The target is an HU domain-containing protein from Carboxylicivirga.

Target sequence: MSIKCKVVAKTNPQNREESKFYVQPIRKGTISRGKMEEAIVRETSLSKGDVRSVLTTLSDFIADYLTEGYNIALNEIGTLSIRVSSEGVVLEADATVNNIKNVSVGFRPSVELREKVLKTKFEKE

Starting minibinder sequence: SAEEELEERERRLREKPASYLNAAFQLFTLAAMLVDVEESADDGDEDDEEEAEELKSLLKSSADNLQRSRSDFYSEEAEVKRMEAALSS

Predicted structure:
């Protein structure tokens, strides 16, 4: 199984007379939730409501545990975590939670997943 | 003691979201693979048909596993909440 690739030219934004050629993957597309849901309902005893309930429940679990400060370890897949950034202050006494400027969700792929991805084969179209 | 049992159940409960997430990820991964095979298949191609049938079998097993994992989580969550209420009264 391989990813098909194409060659694209990109002009240097700092020197418009310079162009370089890059190899770029051709995306196969997105396998949508709707298509996956249809396959699950067709092939299993799960209803459409069951599938949607699972997804809602998972979203709630992730939000609840991450906002309490937990990481969520997904074995061979990776780890979900909350990412927090803070503005720096000179005095320790001035460091408060009001200095937090960004909160986001992070994902760190496992070593196993990264190693499998590194073995990806590519074919020029 | 009741407090020790609650701590042990809370510890087990904290581990179940990851197990449930893994089971759900597996279900949707198999569904995605089946969709890809079915959309890419040539009519009458024996290898494509065999892959699709194998994925359908795995999808059924994955759904069963997910339902067991969901049942385990809700059962444990209910016990933890019951014990917490009893200890707070």
């Amino acid at each position: 199984m391989s990813i098909k690739c194409k060659v694209v030219a990109k002009t240097n934004p700092q020197n418009r007379e310079e162009s370089k050629f890059y190899v770029q993957p051709i995306r196969k597309g997105t396998i949508s939730r709707g298509k996956m849901e249809e396959a699950i309902v067709r092939e299993t005893s799960l209803s459409k409501g069951d599938v949607r309930s699972v997804l809602t429940t998972l979203s709630d679990f992730i939000a609840d545990y991450l906002t309490e400060g937990y990481n969520i370890a997904l074995n061979e897949i990776g780890t979900l975590s909350i990412r927090v950034s803070s503005e720096g202050v000179v005095l320790e006494a001035d460091a408060t939670v009001n200095n937090i400027k960004n909160v986001s969700v992070g994902f760190r792929p496992s070593v196993e997943l990264r190693e499998k991805v590194l073995k990806t084969k590519f074919e020029k179209e | 003691s009741a407090e020790e049992e609650l701590e042990e159940r809370e510890r087990r409960l904290r581990e179940k979201p990851a197990s449930y997430l893994n089971a759900a990820f597996q279900l949707f991964t198999l569904a995605a693979m089946l969709v890809d095979v079915e959309e890419s298949a040539d009519d009458g191609d024996e290898d494509d048909e065999e892959e699709a049938e194998e994925l359908k079998s795995l999808l059924k097993s994955s759904a069963d596993n997910l339902q067991r994992s969901r049942s385990d989580f809700y059962s444990e969550e209910a016990e933890v909440k019951r014990m917490e209420a009893a200890l707070s009264s």

All structures and binding effects here come from computation, and none has been measured.

## Valine at position 14

Scored the variant with valine in place of Arg14; the predicted verdict is inconsequential. In the binder's first helix, arginine lies against the target's Tyr70, while the shorter valine meets Tyr65 instead. Binder Tyr20 also loses touch with target Leu58. Trading one tyrosine contact for another may come out even, and the starting design remains the running best.

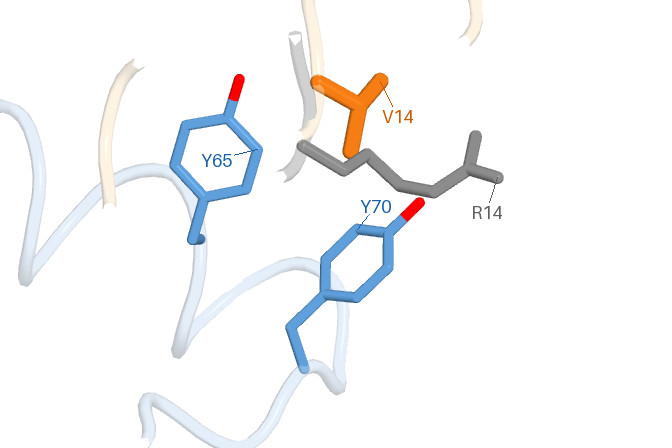
Valine (orange) in place of Arg14 (gray), with the target's Tyr65 and Tyr70 in blue. Here and below, any dashes link polar atoms that lie close in one sampled model; the text counts only contacts that most of the models share.

## Alanine at position 36

The thing to know about alanine in place of Asp36 is that it is predicted to strengthen the interaction with the target. This first-helix position gives up a salt bridge to target Lys28 and now only grazes Ile31. Elsewhere, binder Arg70 gains a salt bridge to target Asp50, while binder Tyr20 and Leu21 lose contact with target Leu58 and Leu74, respectively.

These contacts do not clearly explain the gain. Alanine favors a helix far more than aspartate does, so it may steady the binding surface. This variant becomes the running best.

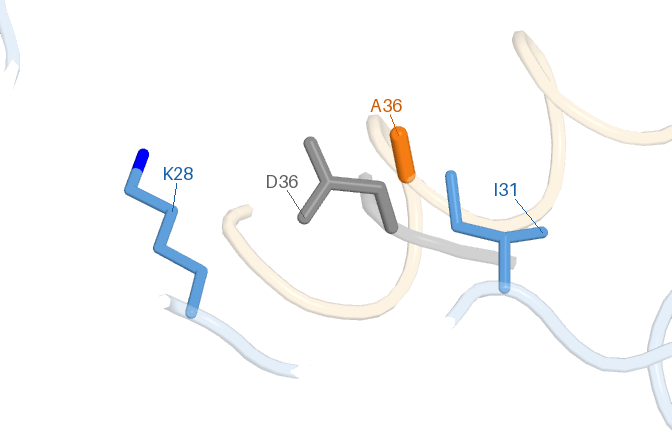
Alanine in place of Asp36, with target Lys28 and Ile31.

## Serine at position 67

The variant with serine in place of Gln67 probably binds the target about equally, according to the prediction. Glutamine reaches from the binder's second helix to Leu46 in a target loop, and serine hardly spans the gap. That contact appears to contribute little, so Gln67 stays.

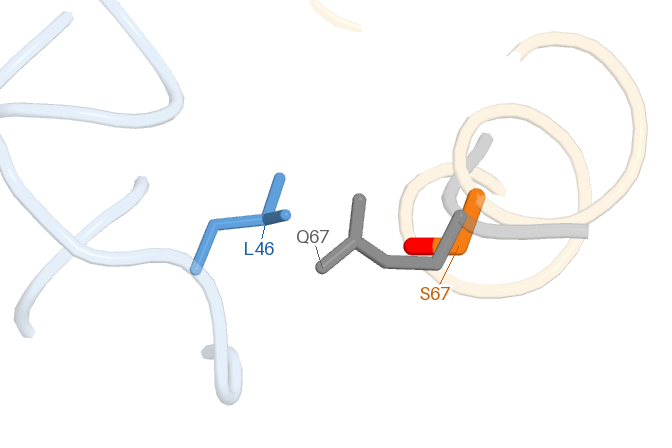
Serine in place of Gln67, with target Leu46.

## Isoleucine at position 21

With isoleucine in place of Leu21, the binder's modelled hold on the target is stronger. In the running best, this first-helix leucine sits against the target's Leu58, Phe61 and Ile62. Isoleucine keeps those partners and also reaches Tyr65 and Ile72. Nearby, binder Ala18 settles against Tyr65 with a backbone hydrogen bond, and binder Arg14 regains contact with target Tyr70. Binder Arg70 loses its salt bridge to target Asp50 and a hydrogen bond to Ser53.

The two side chains are equal in size, so shape is the likely cause: branching closer to the backbone may fit this hydrophobic patch better. The new running best carries both Ile21 and Ala36.

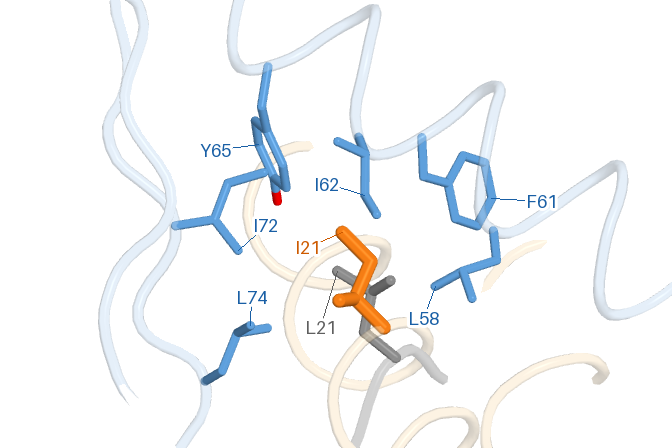
Isoleucine in place of Leu21, with target Leu58, Phe61, Ile62, Tyr65, Ile72 and Leu74.

## Tyrosine at position 73

Entry for tyrosine in place of Phe73. Predicted outcome: no change in affinity. Either ring extends from the binder's second helix to rest on target Phe61. The aromatic contact survives and the added hydroxyl finds no hydrogen-bond partner on the target, which may explain the tie. Phe73 stays.

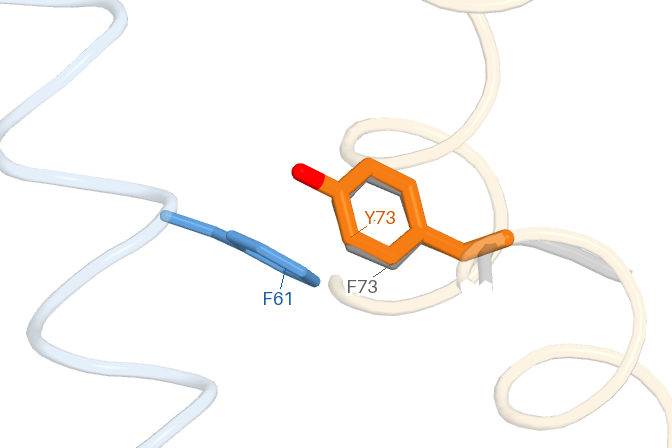
Tyrosine in place of Phe73, with target Phe61.

## Methionine at position 67

Scored methionine in place of Gln67; the computed effect is negligible. Methionine lies against target Leu46 as glutamine does, and binder Arg14 slips off target Tyr70. A nonpolar side chain might seem a better match for leucine, but together with the serine result, this suggests the position is tolerant. The running best is unchanged.

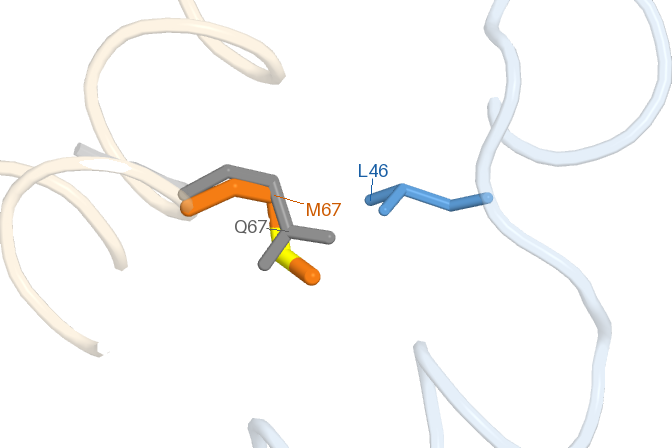
Methionine in place of Gln67, with target Leu46.

## Arginine at position 56

The point about arginine in place of Lys56 is that it leaves the predicted interaction with the target alone. Both residues reach from the second helix to form a salt bridge with target Glu43, but arginine also comes near the like charge of target Arg42. Binder Leu59 loses contact with target Thr44, and binder Arg14 with target Tyr70. The preserved charge pair may account for the similar result. Lys56 is kept.

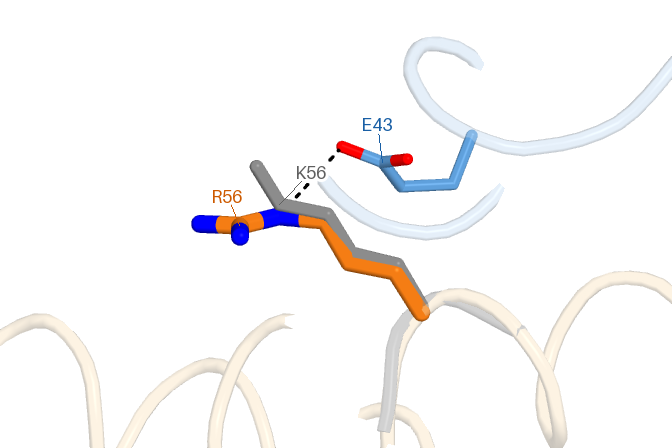
Arginine in place of Lys56, with target Glu43.

## Lysine at position 14

The variant with lysine in place of Arg14 is expected to bind about equally well. In the running best, Arg14 makes a backbone hydrogen bond to target Tyr65, forms a salt bridge with Glu68 and leans on Tyr70. Lysine, also long and positive, reproduces all of this. Since valine was tolerated in the starting design, the charge may not be essential. Arg14 stays.

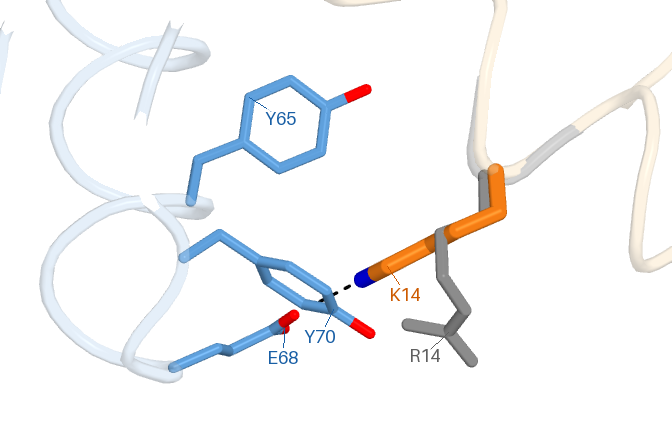
Lysine in place of Arg14, with target Tyr65, Glu68 and Tyr70.

## Leucine at position 39

With leucine in place of Glu39, the binder's computed hold on the target is unchanged. Glutamate, late in the first helix, lies along target Lys35 and pairs with its charge. Leucine cannot form that salt bridge and only brushes the lysine. The pair may be worth little because water competes for surface charges. Glu39 remains.

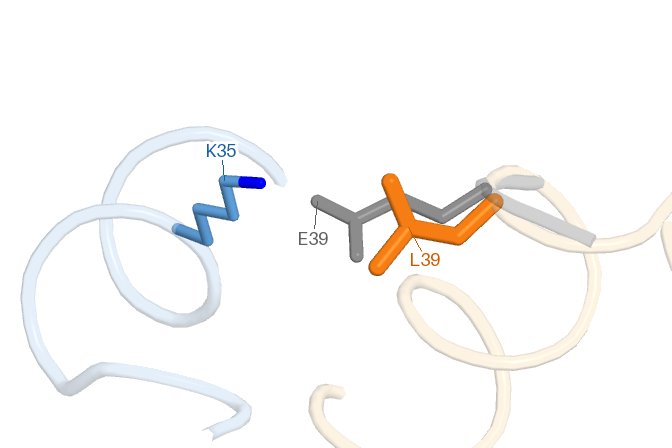
Leucine in place of Glu39, with target Lys35.

## Valine at position 28

Entry for valine in place of Phe28. Predicted outcome: loss of affinity. From the middle of the first helix, phenylalanine fits among the target's Met36, Ile40, Val51 and Leu55. Valine reaches only Met36. Binder Phe25 picks up target Ile62, while binder Arg14 loses target Tyr70.

Valine is still hydrophobic, but it is probably too small to fill the space between these target helices. The running best keeps Phe28.

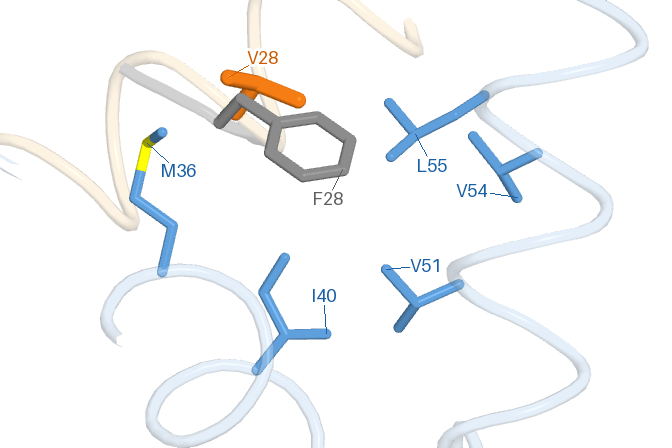
Valine in place of Phe28, with target Met36, Ile40, Val51, Val54 and Leu55.

## Arginine at position 60

Scored arginine in place of Lys60; the predicted verdict is neutral. The second-helix lysine simply rests against target Glu43, whereas arginine forms a salt bridge with it and a hydrogen bond to its backbone. Binder Arg14 loses target Tyr70. The new bonds may do little more than replace bonds to water, and the replacement is not carried forward.

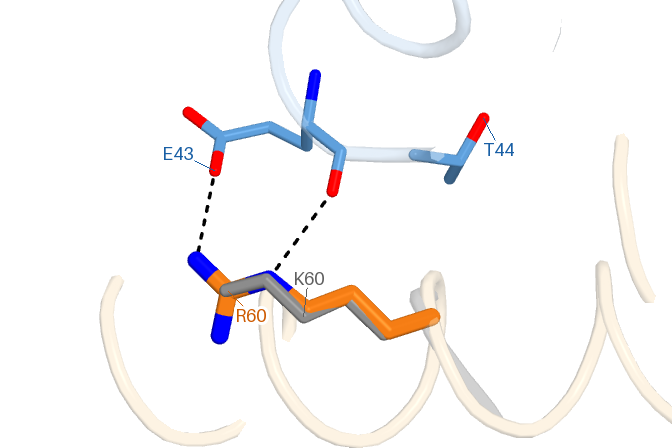
Arginine in place of Lys60, with target Glu43 and Thr44.

## Tryptophan at position 38

The thing to know about tryptophan in place of Glu38 is that it leaves the modelled interaction about as strong as before. This first-helix glutamate forms a salt bridge with target Arg42 but sits close to the like-charged Glu43. Tryptophan removes both effects and spreads over Ala39, Arg42 and Glu43, while binder Lys56 loses its salt bridge to Glu43. The gains and losses plausibly cancel. Glu38 stays.

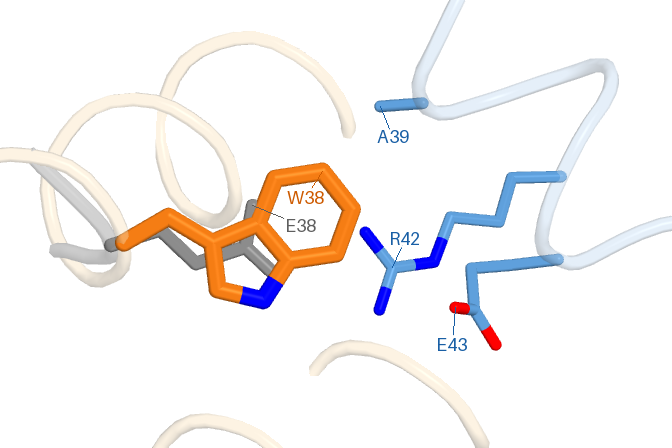
Tryptophan in place of Glu38, with target Ala39, Arg42 and Glu43.

## Asparagine at position 60

The variant with asparagine in place of Lys60 probably binds about equally in the model. The shorter, neutral side chain gives up lysine's packing on target Glu43 and only skims Glu43, Thr44 and Ser45. Binder Arg14 again leaves target Tyr70. Neither adding bonds with arginine nor withdrawing contact with asparagine matters much, so position 60 seems to bear little load. Lys60 is retained.

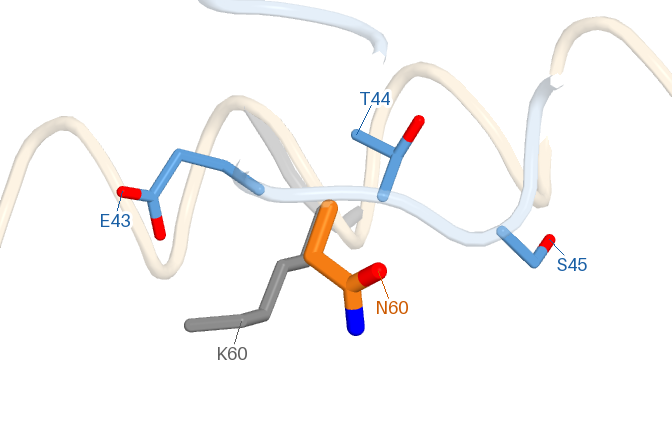
Asparagine in place of Lys60, with target Glu43, Thr44 and Ser45.

## Isoleucine at position 17

With isoleucine in place of Pro17, the binder's predicted grip is unchanged. Both residues offer a nonpolar surface from the first helix to target Phe61 and Tyr65. Binder Arg14 and Ala18 lose their backbone hydrogen bonds to Tyr65, and Ala18 its packing there. In exchange, Arg14 leans on Tyr65 and binder Phe25 reaches target Ile62. The rearrangement appears to balance out, and Pro17 stays.

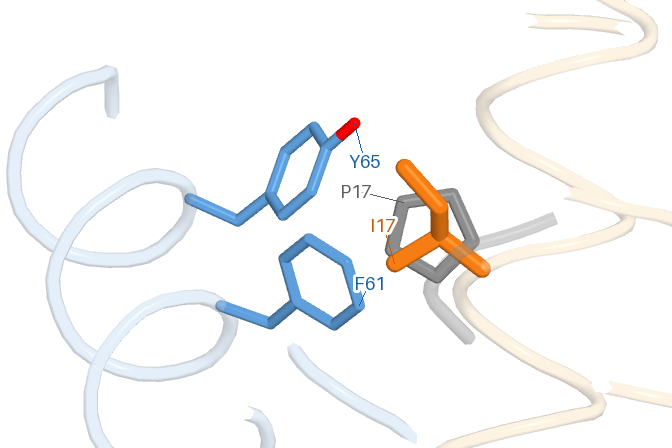
Isoleucine in place of Pro17, with target Phe61 and Tyr65.

## Glutamine at position 39

Entry for glutamine in place of Glu39. Predicted outcome: affinity holds steady. Glutamine has nearly the same shape but no charge. It loses both the packing and the salt bridge with target Lys35, leaving a faint contact with Ile31. As with leucine, the charge pair seems dispensable. The running best stands.

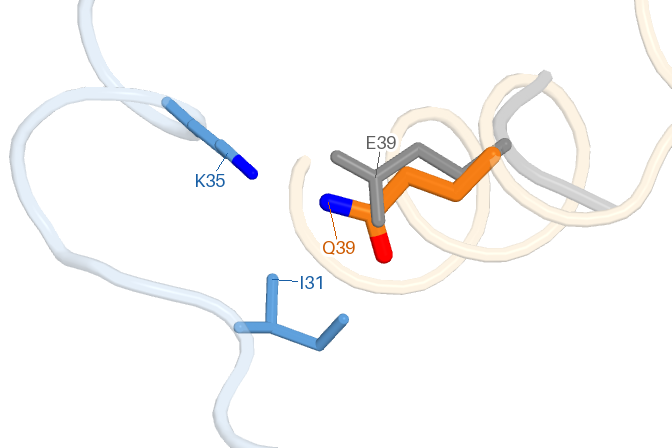
Glutamine in place of Glu39, with target Ile31 and Lys35.

## Glutamine at position 38

Scored glutamine in place of Glu38; the computed verdict is inconsequential. The salt bridge to target Arg42 becomes a hydrogen bond, and the clash of charges with Glu43 disappears. Binder Arg14 also loses target Tyr70. As with tryptophan, giving up an attraction together with a repulsion may leave little net effect. Glu38 is kept.

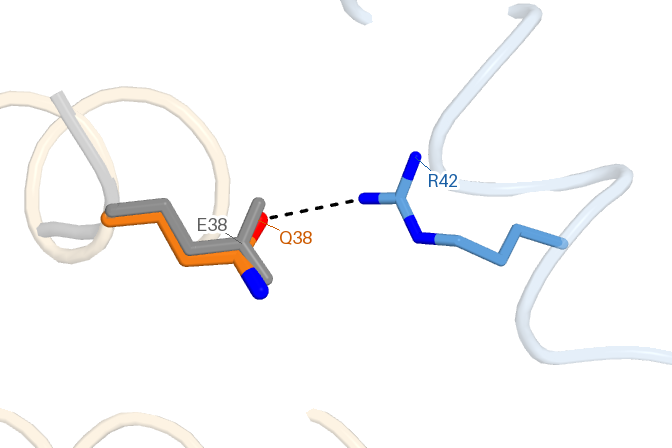
Glutamine in place of Glu38, with target Arg42.

## Phenylalanine at position 22

The point about phenylalanine in place of Asn22 is that it is predicted to weaken the interaction with the target. In the running best, this first-helix asparagine hydrogen bonds to the backbone of target Ala73 and Asn75, and also bonds to and rests against the Asn75 side chain. The phenyl ring can make none of these bonds and scarcely meets Asn75.

Binder Arg14 loses target Tyr70 too, but that also happens in neutral variants. The lost hydrogen bonds are the likelier cause, as the target's backbone here seems to need a polar partner. Asn22 stays.

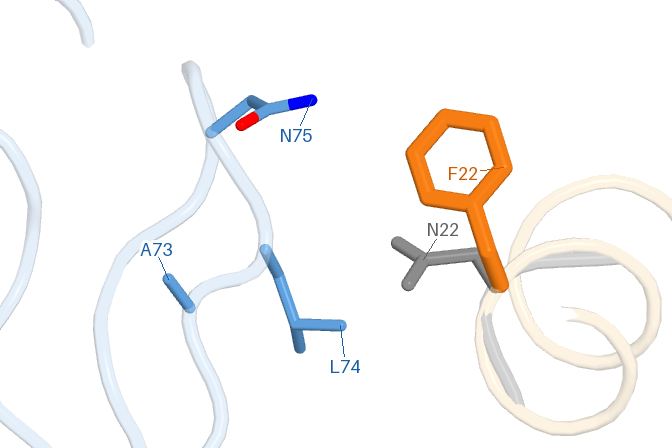
Phenylalanine in place of Asn22, with target Ala73, Leu74 and Asn75.

## Methionine at position 34

The variant with methionine in place of Leu34 is expected to bind the target about equally. This first-helix leucine makes only glancing contact with target Ala39, Arg42 and Glu43, and methionine likewise grazes Ala39 and Arg42. Neither seems engaged enough to matter, so Leu34 remains.

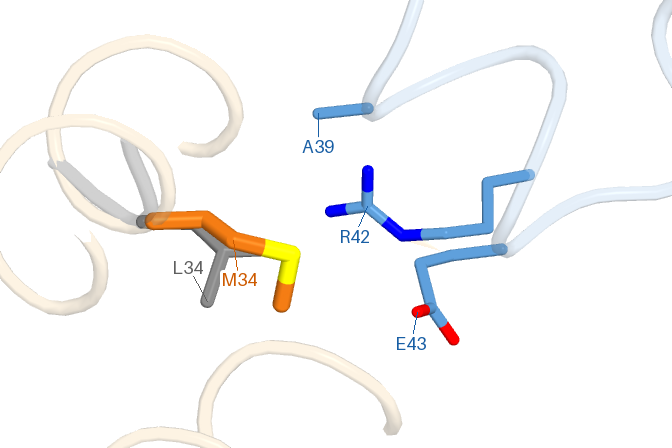
Methionine in place of Leu34, with target Ala39, Arg42 and Glu43.

## What the predictions favor

The overall best design carries alanine in place of Asp36 and isoleucine in place of Leu21. It is predicted to bind far better than the starting design, and its interface is modelled with confidence.

Final sequence: SAEEELEERERRLREKPASYINAAFQLFTLAAMLVAVEESADDGDEDDEEEAEELKSLLKSSADNLQRSRSDFYSEEAEVKRMEAALSS

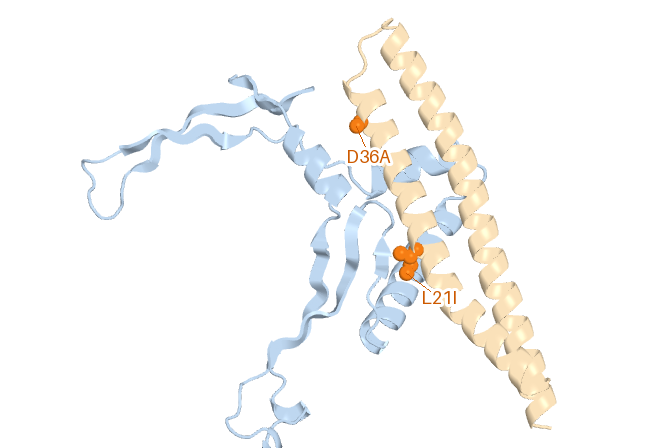
The whole final complex, with the target in pale blue, the binder in pale orange and the side chains that differ from the start as orange spheres.

The predictions favor a well-fitted hydrophobic face on the binder's first helix. Position 28 appears to need a large nonpolar side chain, such as phenylalanine, to span the target's Met36, Ile40, Val51 and Leu55. At position 21, isoleucine is preferred to leucine against target Leu58, Phe61, Ile62, Tyr65 and Ile72. Binder Tyr20, Phe25, Leu27, Leu59 and Leu66 extend this packing, though they remain untested.

Beside that face, the models favor a hydrogen-bonding side chain at binder position 22, where asparagine meets target Ala73 and Asn75. At position 36 they prefer alanine to aspartate, even at the cost of a salt bridge.

Binder positions 14, 17, 34, 38, 39, 56, 60, 67 and 73 accept the replacements tried, and adding or removing salt bridges around target Lys35, Arg42 and Glu43 has little computed effect. What the predictions advise against is shrinking the hydrophobic anchor at position 28 or trading the hydrogen bonds at position 22 for nonpolar bulk.